# Nanobody design against ferrous iron transport protein A

The target was ferrous iron transport protein A from Curtobacterium.

Target sequence: MTDPDLPTTGPSQAALARARALAALDGAELGDRLVVRAHDGDGARDALGELTDRTADTVTIATRRGPVTVRRSDVVAAKPVPPPPPRRARRSEVEPSS

Starting nanobody (VHH), numbered sequentially along the chain: QVQLVESGGGLVQAGGSLRLSCAASGRTSGIYLMAWFRQAPGKEREFVAAVLRSGTTVYADSVKGRFTISRDNAKNTVFLQMNSLKPEDTAVYYCAARDISDYYSSSFSDGYWGQGTQVTVSS

Modelled complex:
Amino acid sequence: MTDPDLPTTGPSQAALARARALAALDGAELGDRLVVRAHDGDGARDALGELTDRTADTVTIATRRGPVTVRRSDVVAAKPVPPPPPRRARRSEVEPSS
Amino acid sequence: QVQLVESGGGLVQAGGSLRLSCAASGRTSGIYLMAWFRQAPGKEREFVAAVLRSGTTVYADSVKGRFTISRDNAKNTVFLQMNSLKPEDTAVYYCAARDISDYYSSSFSDGYWGQGTQVTVSS
Repeated sequence: MTDPDLPTTGPSQAALARARALAALDGAELGDRLVVRAHDGDGARDALGELTDRTADTVTIATRRGPVTVRRSDVVAAKPVPPPPPRRARRSEVEPSS
Repeated sequence: QVQLVESGGGLVQAGGSLRLSCAASGRTSGIYLMAWFRQAPGKEREFVAAVLRSGTTVYADSVKGRFTISRDNAKNTVFLQMNSLKPEDTAVYYCAARDISDYYSSSFSDGYWGQGTQVTVSS
């Protein structure tokens, strides 16, 4: 993971992470893959998958274990992630995407 | 390209107020976040506050309740109202903006930066 935009110290690191997370969620299109960390009770929980819905107050991530809806107010961190690699099975040589 | 121009810095007594401005010009339609950072002598640059295109704001804990970030959508200008200033707020304040073309970058250094404005708070 690349270092944040600039060195930061102390409490401002968490605020910067949240600002970047909210910006990433605002800039995402439906279908984009993200990891979102959010408060969940006394702890935090990650949701990894595709963005499938958003409202003014929430985003919904389709994870391997089902959809997870996260309130924007609970977001701690988020970033876009690359798509998962394709599975190995192929029938014939598939032309690579150009 | 985007140019960011800060203004409003200066010398102020502790307990006083200043309002910083940052005007964005150029190809601003892709900017989705504008922010303030600051750097005091001998310290690392630190995040202060951000405002998203949606209007959502985020603050560092050290400035919550004292600083207010806002945006004038018509002018592509972001403001930082700084109240109850302390000597610890003395720093160069930098405006930053991120464009949508930098969406997948995890580094704010890939965005646009102003040249900074000095804020000095005397006791």

All structures here were computer models, and the binding outcomes were predicted from them rather than measured.

## CDR3 and CDR1

The first variant carried Ser109Asn in the binder's CDR3. The starting design could not be placed reliably on the target, so Ser109 had no known partner. The variant's predicted grip was no tighter or looser than before. Swapping one small polar side chain for another left the placement uncertain, and the starting sequence remained the working design.

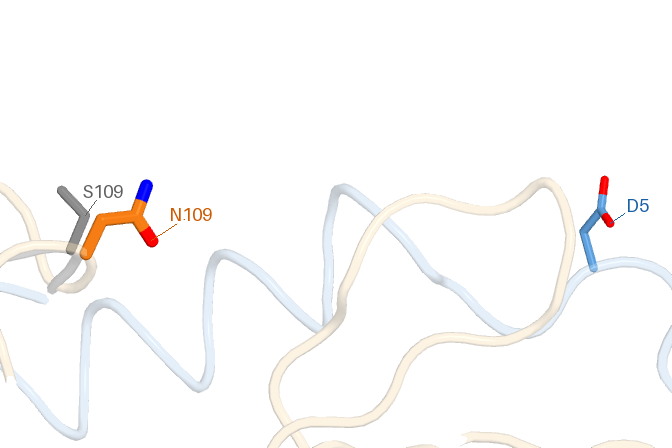
Ser109Asn near target Asp5, with the old side chain in gray, the new one in orange and target residues in blue. Only one of the repeated predictions is pictured each time, with dashes for its possible hydrogen bonds; only those that persist from model to model count as bonds in the text.

Next came Phe108Leu, at the neighboring CDR3 position, where the aromatic ring likewise had no assignable contacts. It made little difference to predicted binding. The smaller, aliphatic leucine did not settle the binder into a position either, and it was not kept.

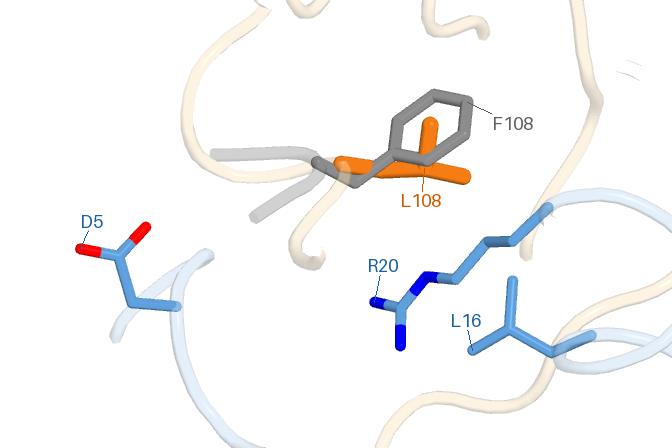
Phe108Leu with target Asp5, Leu16 and Arg20.

Leu33Thr replaced a hydrophobic CDR1 residue, also without known partners, with a shorter and more polar one. Given this mutation, the model expected diminished binding. Lost hydrophobic surface may have been the cause, but neither complex was defined well enough to tell. Leu33 stayed.

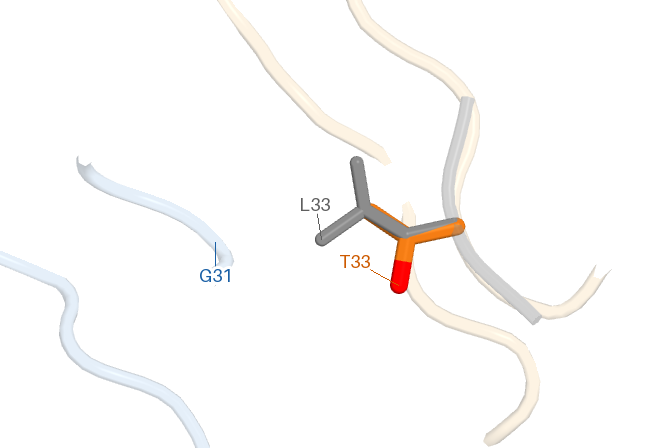
Leu33Thr with target Gly31, the old binder laid onto the new pose.

Tyr32Asn exchanged a large CDR1 ring, whose contacts were unknown, for a compact amide. The variant was predicted to gain affinity. The binder now had a defined position, with Asn32 hydrogen-bonded to the backbone of target Ala23. Alanine has no polar side chain to offer, and a short amide able to reach its main chain plausibly helped anchor the loop. This variant became the working design.

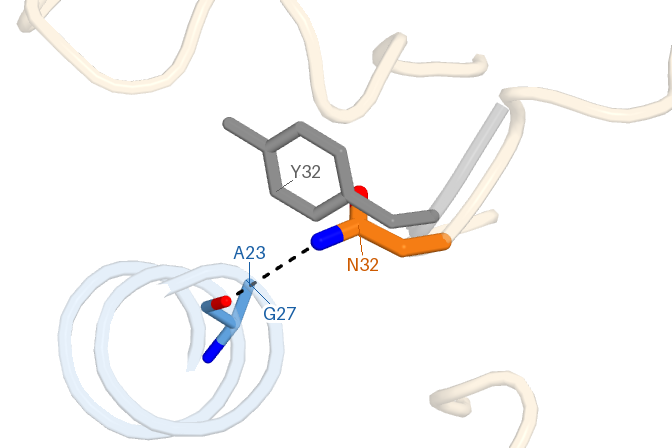
Tyr32Asn with target Ala23 and Gly27.

## CDR2, CDR3 and the target's helical surface

Tyr59Trp enlarged a CDR2 residue that only grazed target Ala15. With it, the binder ended up binding worse in the model. Tryptophan made the same glancing contact, so the larger ring found nothing more to hold, although the contacts did not explain the decline. Tyr59 was retained.

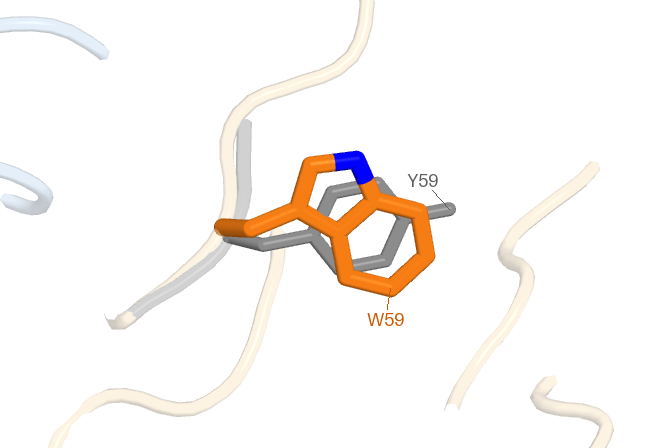
Tyr59Trp, with no target residue close enough to be drawn.

Arg98Glu/Asp102Arg reversed two charges in CDR3. Binder Arg98 had sat close to the similarly charged target Arg20, while binder Asp102 had no lasting partner. The variant's predicted grip was far tighter than before, and it became the working design.

Glu98 formed a salt bridge with Arg20, whereas Arg102 had no consistent contact in this model. The binder shifted, bringing its Leu33 against target Ala19 and Arg20 and its Phe108 against Arg20. Binder Val58 left target Arg18, and binder Tyr103 left target Ala28. Turning repulsion into attraction was a likely contributor, but the two mutations arrived together and neither could be credited alone.

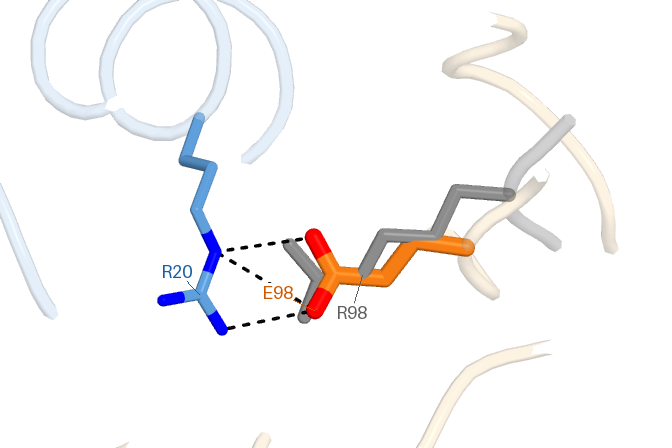
Arg98Glu with target Arg20.

Val58Met lengthened a CDR2 side chain that rested on target Ala15 and Ala19. It hurt predicted binding severely. Methionine kept Ala19 but gave up Ala15, reaching target Arg18 and Leu22 instead, and binder Ile100 picked up target Ala23. These new contacts evidently did not compensate. Alanines make a shallow helical surface, which a short, branched valine probably fitted better than a long, flexible chain. Val58 was kept.

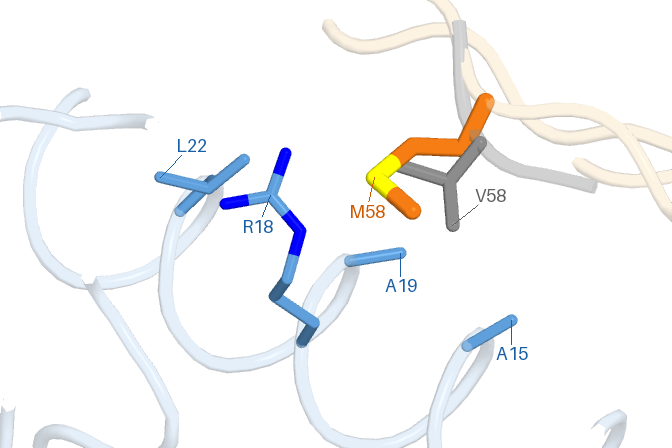
Val58Met with target Ala15, Arg18, Ala19 and Leu22.

Glu98Pro removed the CDR3 carboxylate that paired with target Arg20. Given this change, the model expected essentially unaltered binding. Proline had no stable contact, but the binder moved so that its Ala60 met target Ser12 and its Ser109 hydrogen-bonded to target Asp5. Those gains may have offset the lost salt bridge. Since proline also avoids repelling Arg20, the absence of a positive charge here may have mattered more than the bridge itself. The working design kept Glu98.

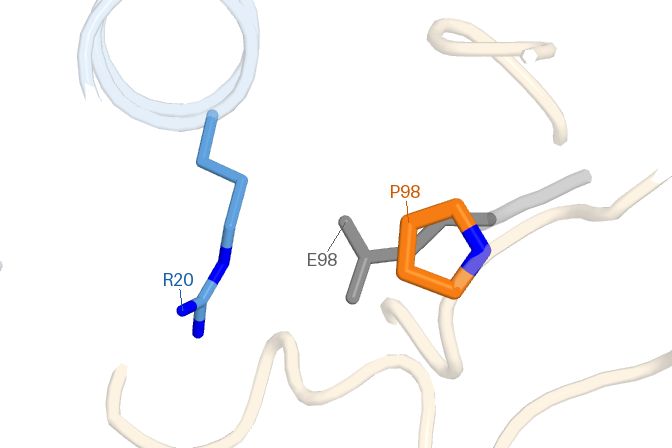
Glu98Pro with target Arg20.

Leu52Lys/Tyr59Ile altered two CDR2 residues. Leu52 had lain against target Leu22 and Ala23, and Tyr59 had brushed target Ala15. The variant was predicted to lose a great deal of affinity, and the model could no longer place it reliably. Putting a charged lysine on a nonpolar patch was a plausible cause, though the loss of the tyrosine could also have contributed. Neither mutation was kept.

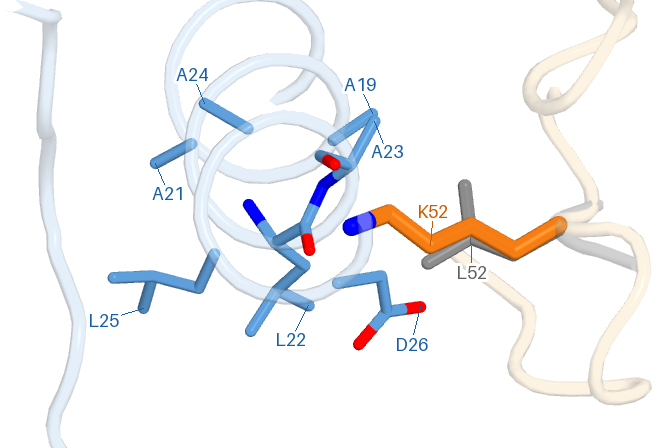
Leu52Lys with target Ala19 and Ala21 through Asp26, the variant laid onto the earlier design's pose.

## The CDR3 loop

Gly111Ser added a side chain near the end of CDR3, where the glycine had no regular contact with the target. The binder ended up with better predicted binding, and this variant became the working design.

Ser111 made no regular contact either, but the binder repositioned. Its Ile100 settled on target Arg20 and Ala23, and its Arg102 lay against target Glu29. Meanwhile binder Tyr103 lost target Pro80, and binder Phe108 lost target Leu16 and Arg20. Serine allows fewer backbone conformations than glycine, so it may have acted indirectly by favoring a better-fitting loop shape.

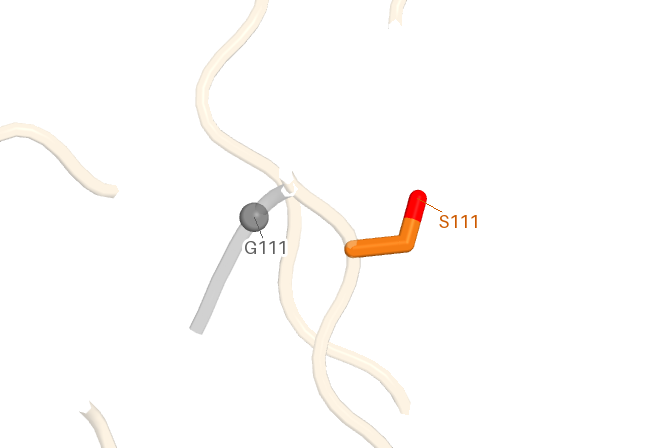
Gly111Ser, with no target residue near enough to be shown.

Arg102Pro replaced a CDR3 arginine that by now lay along target Glu29 and Asp32 and formed salt bridges with both. The variant's modeled grip was looser than before. Proline touched only target Gly27, and as the binder shifted, its Ile100 lost target Ala23 and Ala24 and its Tyr104 lost target Pro80. The acidic patch apparently suited a long, positive side chain, and proline's rigid backbone may also have distorted the loop. Arg102 remained.

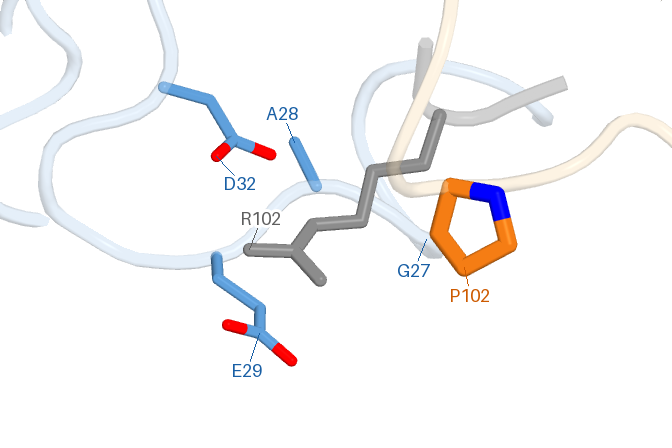
Arg102Pro with target Gly27, Ala28, Glu29 and Asp32.

## Positions across the CDRs

Leu52Arg/Ser109Gln combined a CDR2 mutation with one in CDR3. Leu52 had covered target Leu22 and Ala23, while Ser109 had no persistent partner. The pair badly hurt predicted binding and left the binder without a dependable position. As with lysine, a long, charged residue at position 52 probably suited the nonpolar patch poorly, although the effect of Gln109 was not separated out. Both mutations were discarded.

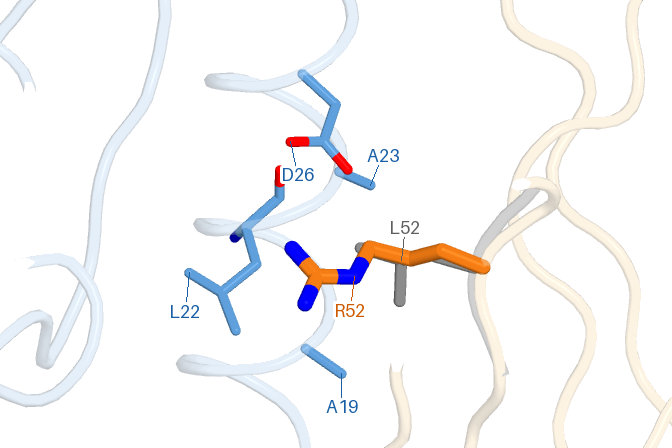
Leu52Arg with target Ala19, Leu22, Ala23 and Asp26, the variant overlaid on the earlier design's pose.

Glu98Pro/Tyr104His changed two CDR3 residues. Glu98 had paired with target Arg20, and Tyr104 had rested on target Pro80, Val81 and Pro82. Given these mutations, the model expected greatly diminished binding, and neither was carried forward.

Neither new residue held a steady contact. The binder moved, its Leu33 losing target Arg20 and its Ile100 losing Arg20 and Ala23. In exchange, binder Phe47 met target Ala19, and binder Phe108 regained target Leu16 and Arg20. Aromatic rings stack well on prolines, and the smaller, more polar histidine may have been a poor substitute for tyrosine. The earlier tolerance of Glu98Pro also pointed toward position 104, but that result predated Gly111Ser and might not have held in the repositioned complex.

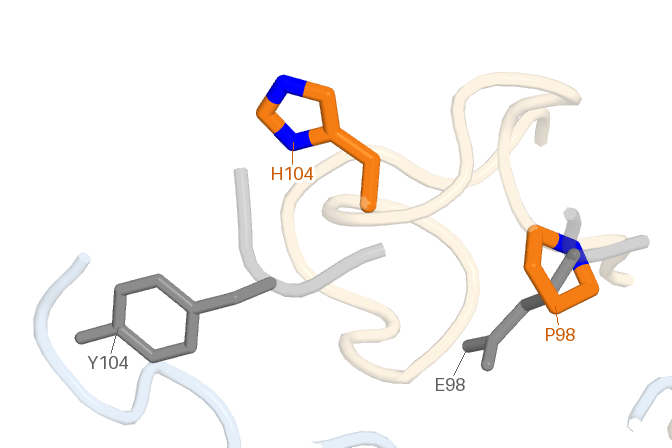
Tyr104His and Glu98Pro, the old binder laid onto the new pose, with no target residue close enough to be drawn.

Asn32Lys/Leu52Ile altered CDR1 and CDR2. Binder Asn32 by then only skimmed target Ala23, while Leu52 sat on target Leu22 and Ala23. The variant was predicted to lose affinity. Lys32 still skimmed Ala23, and Ile52 kept the leucine's partners and added target Asp26. However, binder Arg102 lost its close fit against target Glu29 and Asp32, along with its salt bridge to the latter. That disturbance may have explained the decline, but it could not be assigned to either mutation. The working design was unchanged.

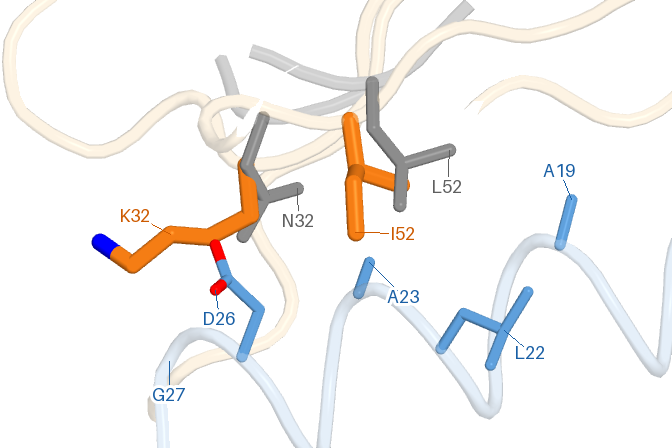
Leu52Ile and Asn32Lys with target Ala19, Leu22, Ala23, Asp26 and Gly27.

Ser101Met put a long, hydrophobic side chain at a CDR3 position that lightly touched target Pro80. The binder ended up binding worse in the prediction. Methionine found no stable partner, and the complex rearranged. Binder Asn32 recovered its hydrogen bond to the backbone of target Ala23, and binder Tyr103 met target Ala24, but binder Ile100 lost target Arg20 and binder Arg102 lost target Asp32. The added bulk probably displaced its two neighbors in the loop, and Ser101 was kept.

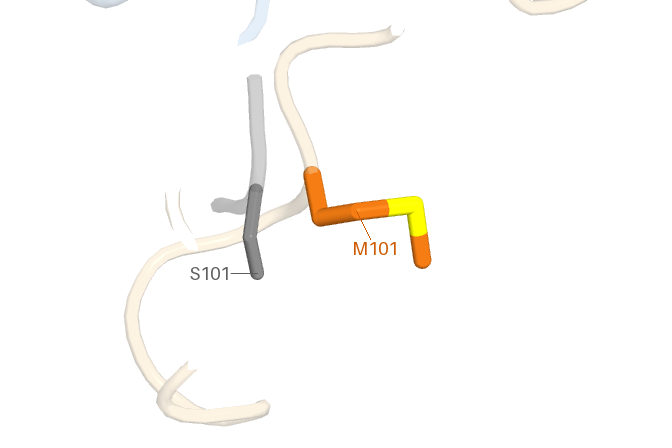
Ser101Met, with no target residue within drawing range.

Leu52Phe/Thr56Val changed two CDR2 residues, the leucine on target Leu22 and Ala23 and a threonine that just reached Leu22. The variant's predicted grip was far looser than before, with no reliable placement on the target. Both new residues were hydrophobic, so nonpolar character alone did not seem sufficient. The phenyl ring may have been too bulky, or the threonine hydroxyl may have mattered. Neither mutation was adopted.

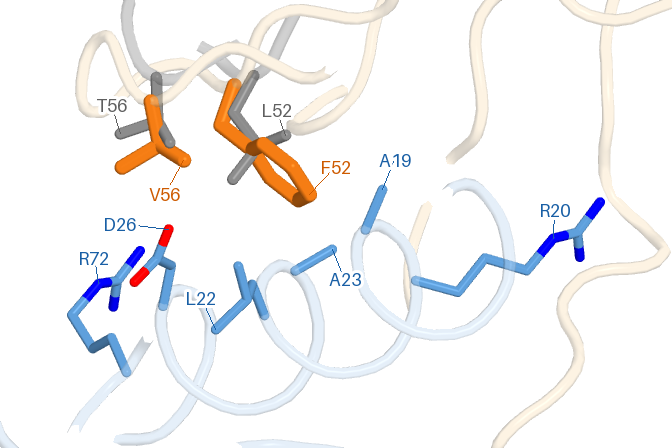
Leu52Phe and Thr56Val with target Ala19, Arg20, Leu22, Ala23, Asp26 and Arg72, the variant laid onto the earlier design's pose.

## The complete interface

The best design overall carried Tyr32Asn/Arg98Glu/Asp102Arg/Gly111Ser. It was predicted to bind far better than the starting nanobody, and its interface was modeled with confidence.

Final sequence: QVQLVESGGGLVQAGGSLRLSCAASGRTSGINLMAWFRQAPGKEREFVAAVLRSGTTVYADSVKGRFTISRDNAKNTVFLQMNSLKPEDTAVYYCAAEDISRYYSSSFSDSYWGQGTQVTVSS

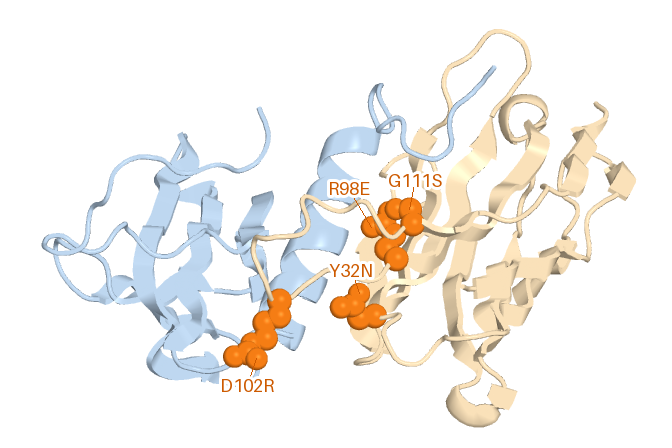
The whole final complex, with the target in pale blue, the binder in pale orange and the side chains that differ from the start as orange spheres.

## What the target wants from a binder

The predictions favored close hydrophobic coverage of the target's alanine-rich helical surface. Binder Leu33 covered Ala19, Arg20 and Ala23, Leu52 covered Leu22 and Ala23, Val58 covered Ala15 and Ala19, and Ile100 covered Arg20, Ala23 and Ala24. From the binder's framework, Phe37 and Phe47 met target Leu16, with Phe47 also touching Ala15 and making a backbone hydrogen bond to Ser12. Binder Ser54 hydrogen-bonded to target Asp26.

Around that core, the models favored arginine at binder position 102 for target Glu29 and Asp32, and probably tyrosine at 104 for target Pro80 through Pro82. Glutamate at binder position 98 complemented target Arg20, although proline was tolerated in one background. Asparagine at binder position 32 and serine at 111 each improved predicted binding despite little or no direct contact in the final complex.

The predictions argued against extra bulk at binder positions 58, 59 and 101, threonine at 33, proline at 102 and, less certainly, a positive charge at 98. Every variant that replaced Leu52 fared worse, and those with a charged or aromatic residue there lost their defined placement, though each also carried a second mutation. Overall, the models favored compact aliphatic side chains on the helix, matched charges beside it, and a CDR3 shape that kept Ile100 and Arg102 against the target.